Engineer: The target is a bacterial DUF7710 domain-containing protein: MNQTDAVWVFHGADARFASAVFRERSQAIAWIERHALSGVLTVYPLDISVYDWALANGHFKPKSQAQSEARFIGAFSSAAQAHLHFENGRAE

The starting antibody Fv is: VH: QVQLVQSGAEVKKPGSSVKVSCKASGGDAIYLAVSWVRQAPGQGLEYLGYIIIYSGSTRYNQKFKGRVTITADKSTSTAYMELSSLRSEDTAVYYCARMPIDPLSNNDDFYWGQGTMVTVSS VL: DVVMTQSPLSLPVTLGQPASISCRSSQSLDFDDLDTLLYWFQQRPGQSPRRLIYKASNRDSGVPDRFSGSGSGTDFTLKISRVEAEDVGVYYCMQTRSSPPTFGQGTKLEIK

Where do they meet?

Analyst: VH covers the target's helix around Asp52 and Ala56 and its neighboring loops, with VH Leu104 against strand residues Val43 to Pro45 and Trp53. VL meets the N-terminal loop, Trp8 and Arg25. Each chain is numbered sequentially, and residues without a VH or VL label are the target's. Both the structures and each mutation's effect on binding are computed, not measured.

Engineer: With that as the template, what about VH Leu32→Phe, VH Tyr54→Arg, VL Phe31→Trp and VL Leu34→Glu?

Analyst: Predicted affinity is much lower. The original side chains lie against largely nonpolar residues, including Ala56, Leu55, Val43 and Trp8. Added charge and bulk may suit these badly, but the variant cannot be placed reliably.

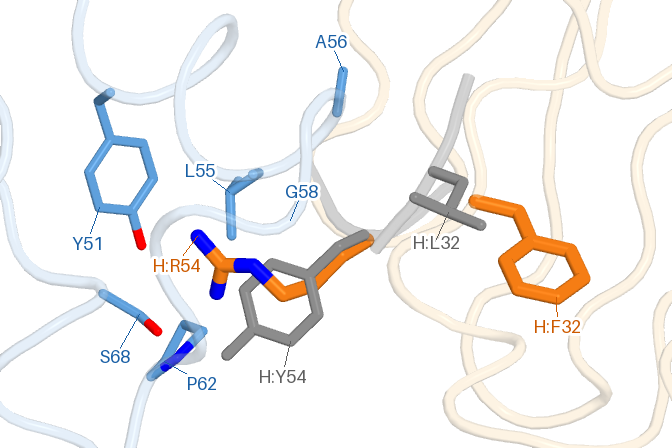
VH Tyr54→Arg and VH Leu32→Phe overlaid on the template's pose, with old side chains gray, new ones orange, and target residues including Leu55, Ala56 and Pro62 blue. Here and below, any dashes link polar atoms that lie close in one sampled model; the text goes by what most predictions agree on, which may be fewer bonds.

Engineer: And VH Ala33→Trp, VH Pro103→Ile, VH Ser105→Gln and VL Leu34→Gln?

Analyst: This is a poorer predicted binder. VH Trp33 gains packing against Ala56, but VH Ile103 shifts from Asp5 to Ala6, VL Gln34 leaves Trp8, and VH Asn106 loses its hydrogen bonds to Asn57.

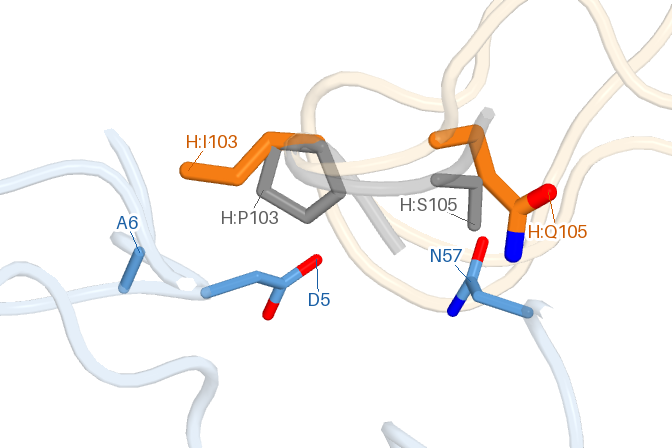
VH Pro103→Ile and VH Ser105→Gln with target Asp5, Ala6 and Asn57.

Engineer: What do VH Tyr31→Trp, VH Ser55→Lys and VL Ser98→His do?

Analyst: They make a far poorer predicted binder. In the template, VH Tyr31 rests on Leu55, Lys61 and Pro62, VH Ser55 hydrogen-bonds to Asp52, and VL Ser98 touches Gln3. The larger replacements may not fit, though no dependable structure shows this.

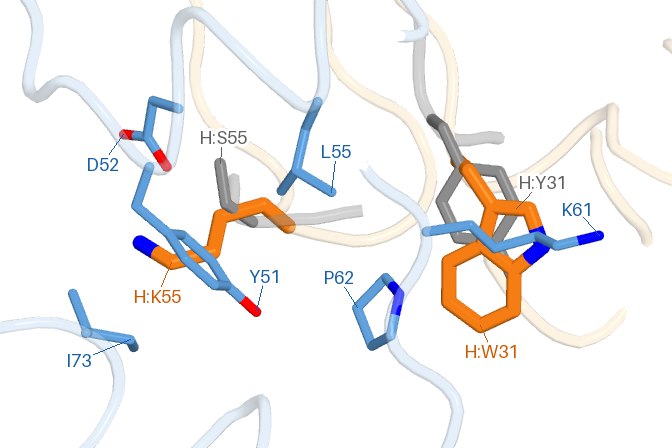
VH Tyr31→Trp and VH Ser55→Lys with target Asp52, Leu55, Lys61 and Pro62.

Engineer: How about VH Tyr31→Val with VH Tyr50→Leu?

Analyst: Predicted affinity is lower. Neither new residue holds a contact. Since VH Tyr50 only grazes Ile48, losing the ring that spans Leu55, Lys61 and Pro62 seems the likelier cost.

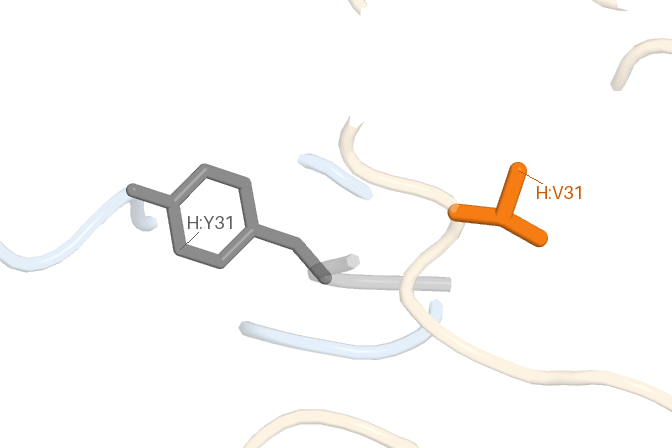
VH Tyr31→Val, with the template overlaid on the variant's pose.

Engineer: VH Tyr54→Met with VL Ser98→His?

Analyst: The pair gives a poorer predicted binder. Methionine keeps Leu55 but loses Pro62 and, lacking the hydroxyl, the hydrogen bond to Ser68. Histidine only brushes Gln3, where serine packs.

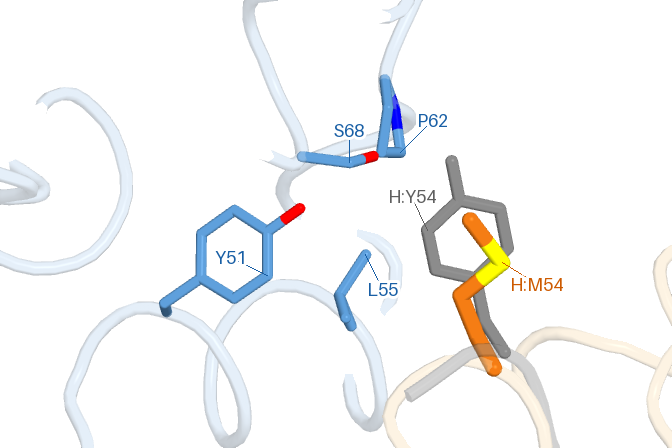
VH Tyr54→Met with target Leu55, Pro62 and Ser68.

Engineer: What about VH Asp102→Thr and VL Ser99→Tyr?

Analyst: Predicted affinity is higher, and this becomes the template. VH Thr102 keeps Pro45 and adds Ile48, a nonpolar patch that plausibly prefers a methyl group to a carboxylate. VL Tyr99 gives up a backbone hydrogen bond to Asp5, while VL Arg97 gains a bond to Thr4. Either mutation could be responsible.

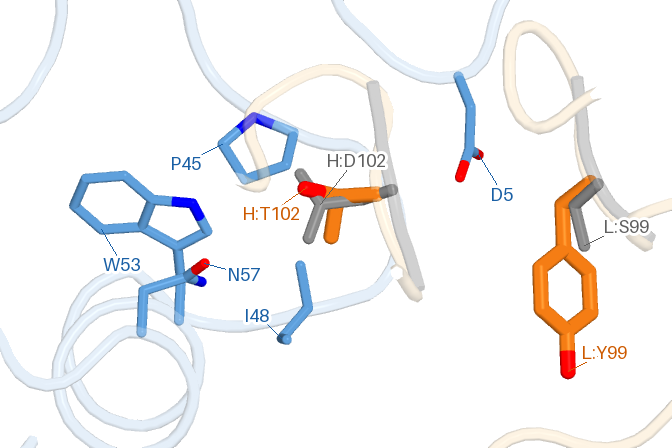
VH Asp102→Thr and VL Ser99→Tyr with target Asp5, Pro45 and Ile48.

Engineer: And VH Ala33→Tyr, VH Ile52→Trp, VH Ile101→His and VH Ser105→Gln?

Analyst: Predicted affinity is far lower. Tyrosine and tryptophan both meet Ala56, but VH Trp52 trades Ile48 for Leu55, and VH Tyr31 and VH Tyr54 lose Pro62. Bulk against the helix may lever these neighbors away.

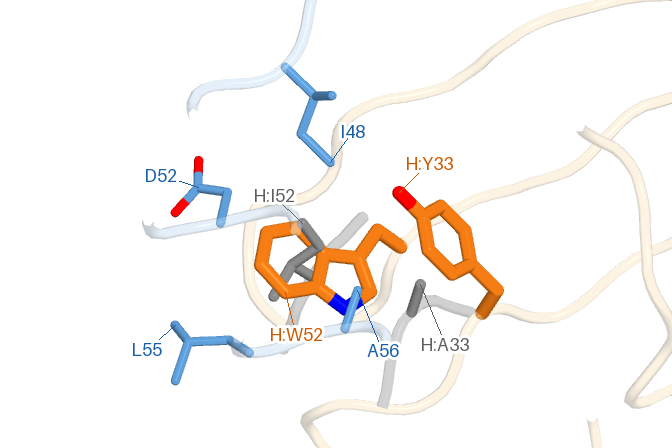
VH Ile52→Trp and VH Ala33→Tyr with target Ile48, Asp52, Leu55 and Ala56.

Engineer: How do VH Ser57→Tyr, VL Leu34→Met and VL Tyr99→Asn fare?

Analyst: The variant is a much poorer predicted binder. VH Tyr57 reaches Asp47 and Ile48 but sacrifices the hydrogen bond to Asp52, and VL Met34 hardly meets Trp8. Renewed backbone bonding from VL Asn99 to Asp5 apparently cannot compensate.

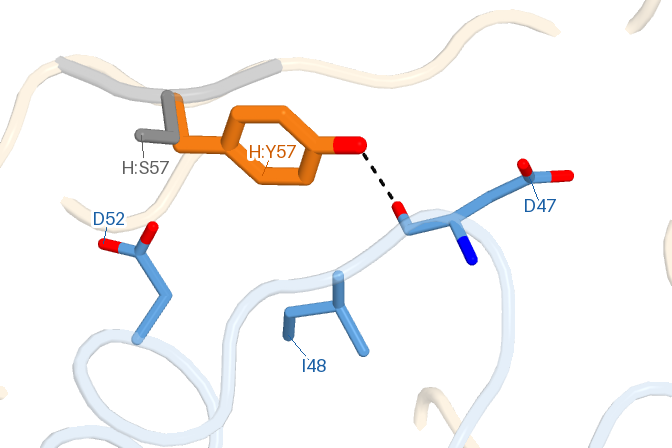
VH Ser57→Tyr with target Asp47, Ile48 and Asp52.

Engineer: VH Asn107→Ser, VH Asp108→Leu and VL Ser98→Gln?

Analyst: These lower predicted affinity. Neither VH position holds a contact before or after. VL Gln98 now bonds to the backbone of Gln3, while VL Gln27 and VL Arg97 lose packing nearby, suggesting that the longer side chain disturbs them.

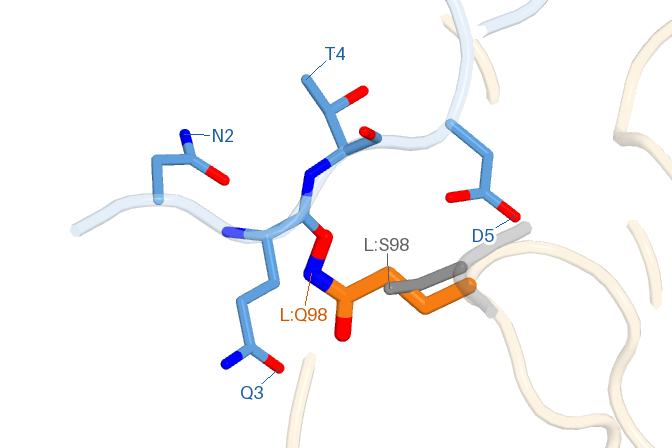
VL Ser98→Gln with target Asn2 through Asp5.

Engineer: What of VH Ile101→Leu, VL Arg59→Leu, VL Ser98→Gly and VL Tyr99→Ser?

Analyst: Predicted affinity is much lower. Without a side chain, VL Gly98 loses the hydrogen bond and packing at Gln3, although VL Ser99 recovers its backbone bond to Asp5. The leucines make little or no contact, and VH Thr102 leaves Ile48.

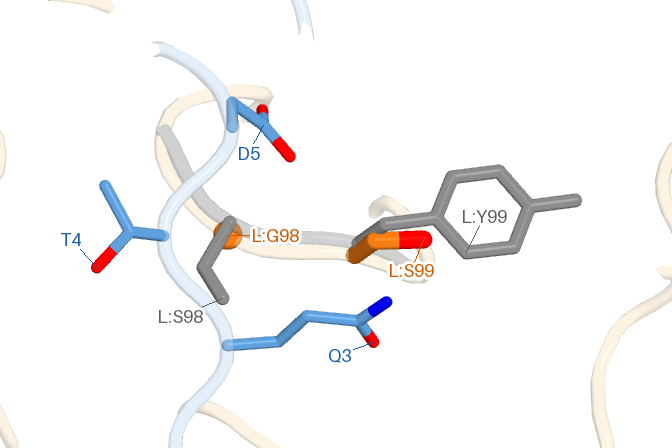
VL Ser98→Gly and VL Tyr99→Ser with target Gln3, Thr4 and Asp5.

Engineer: And VH Pro103→Asn, VH Ser105→Leu, VL Asp32→Glu and VL Leu34→Lys?

Analyst: That is a far poorer predicted binder. VL Glu32 still bonds to Trp8 and VH Leu105 finds Ile48, but VL Lys34 leaves Trp8 and VH Asn103 loses proline's fit against Asp5 and Ala6. Making those nonpolar residues polar probably outweighs the gain.

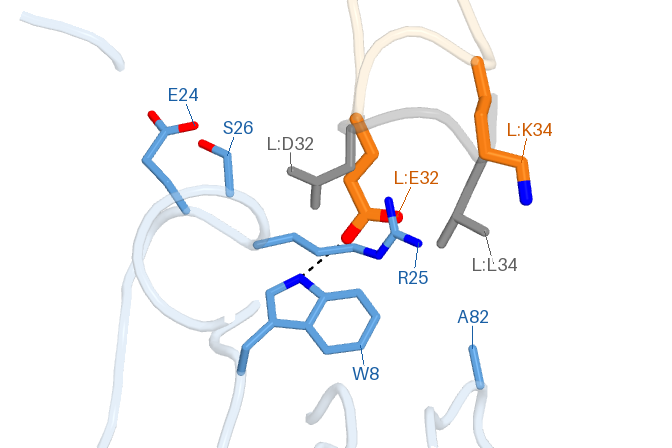
VL Asp32→Glu and VL Leu34→Lys with target Trp8, Glu24 and Arg25.

Engineer: How about VH Val34→Ile, VH Ser55→Thr, VH Asp108→Leu and VH Phe110→Asp?

Analyst: It is a better predicted binder and the new template. VH Thr55 keeps the hydrogen bond to Asp52 and, with an extra methyl group, packs against Tyr51 and Asp52. VH Leu108 reaches Asn57, unlike in the earlier variant carrying it. The other mutations make no stable contact, and individual effects are unresolved.

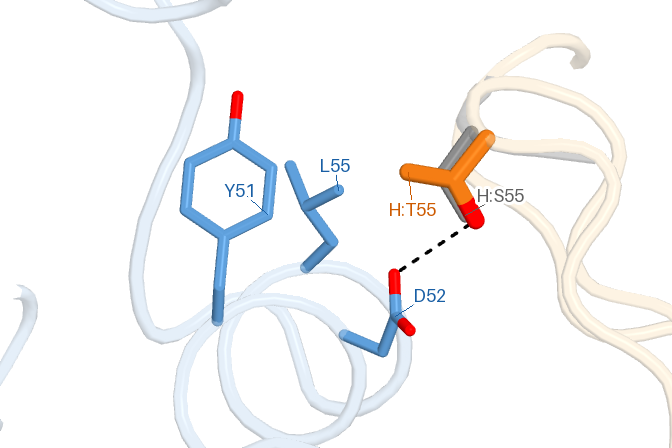
VH Ser55→Thr with target Tyr51, Asp52 and Leu55.

Engineer: VL Asp35→Gly, VL Leu37→Asn and VL Pro101→Tyr?

Analyst: Predicted affinity is higher, so these join the template. None of the old residues holds the target, whereas VL Tyr101 hydrogen-bonds to Asp5. VL Leu34 also gains Val43 and Ala82, perhaps because the nearby mutations let its loop settle differently.

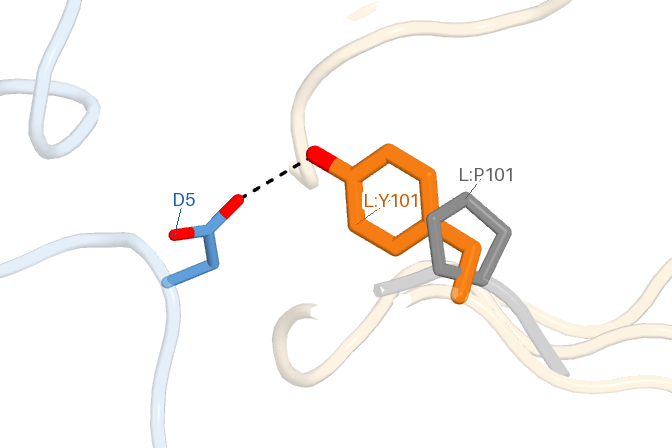
VL Pro101→Tyr with target Asp5.

Engineer: What about VH Asn106→Gln, VH Leu108→Asp, VL Thr96→Ser and VL Tyr101→Leu?

Analyst: Together they lower predicted affinity. VH Gln106 engages Asn57 and His59 more closely, but VH Asp108 only skims Asn57, and VL Leu101, with no hydroxyl, loses Asp5.

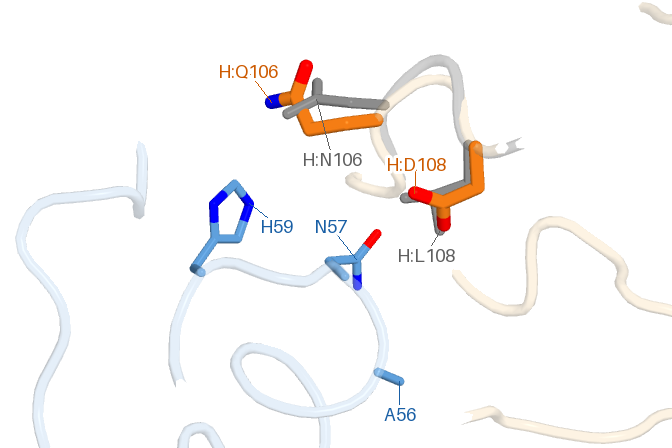
VH Asn106→Gln and VH Leu108→Asp with target Ala56, Asn57 and His59.

Engineer: And VL Gln27→Thr with VL Asp32→Trp?

Analyst: The result is a poorer predicted binder. VL Trp32 exchanges the hydrogen bond to Trp8 for packing. The shorter VL Thr27 bonds to Gln3 but no longer lies against it or Asn2.

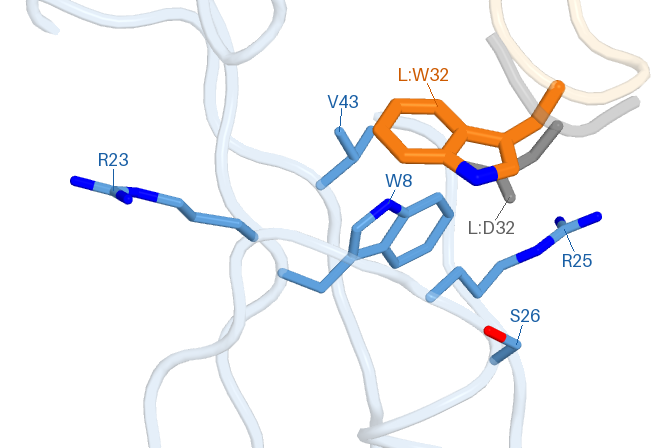
VL Asp32→Trp with target Trp8 and Arg25.

Engineer: VL Ser98→Gln with VL Tyr101→Leu?

Analyst: Predicted affinity is lower. VL Gln98 touches Gln3 without serine's hydrogen bond, and VL Leu101 again loses the bond to Asp5. Either loss could matter.

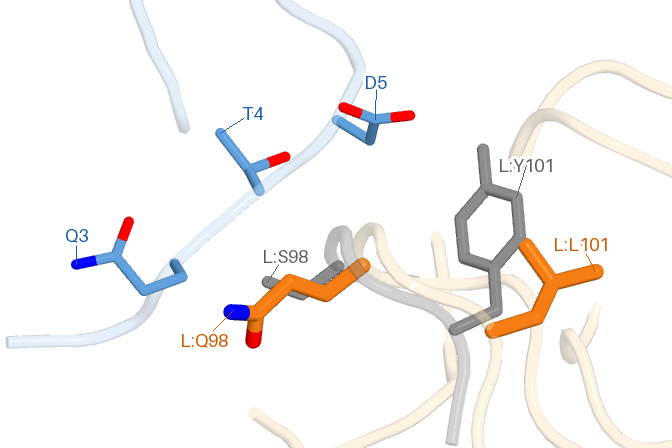
VL Ser98→Gln and VL Tyr101→Leu with target Gln3, Thr4 and Asp5.

Engineer: Which design is best overall?

Analyst: The current template, a far better predicted binder than the start. It carries VH Ile34, VH Thr55, VH Thr102, VH Leu108, VH Asp110, VL Gly35, VL Asn37, VL Tyr99 and VL Tyr101: VH: QVQLVQSGAEVKKPGSSVKVSCKASGGDAIYLAISWVRQAPGQGLEYLGYIIIYTGSTRYNQKFKGRVTITADKSTSTAYMELSSLRSEDTAVYYCARMPITPLSNNLDDYWGQGTMVTVSS VL: DVVMTQSPLSLPVTLGQPASISCRSSQSLDFDDLGTNLYWFQQRPGQSPRRLIYKASNRDSGVPDRFSGSGSGTDFTLKISRVEAEDVGVYYCMQTRSYPYTFGQGTKLEIK

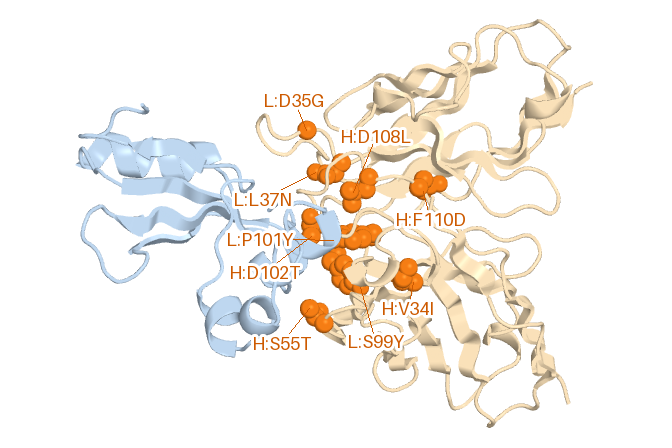
The final complex, with the target pale blue, the binder pale orange and mutated side chains as orange spheres.

Engineer: What does this target want from a binder?

Analyst: The predictions favor tyrosines at VH 31 and VH 54 beside Pro62, small hydroxyl residues at VH 55 and VH 57 for Asp52, and nonpolar packing from VH Ile52, VH Thr102, VH Pro103, VH Leu104, VL Phe31 and VL Leu34. The N-terminal loop suits hydrogen bonding from VL Gln27, VL Arg97, VL Ser98 and VL Tyr101. Complementary charges pair VH Asp28 with Lys61, VH Arg59 with Asp5 and Asp47, and VL Asp33 with Arg25.

They disfavor extra bulk against the helix, polar residues at VL 34, and replacing VL Ser98 or the contacting tyrosines. Because the mutations come in groups, each preference is an inference.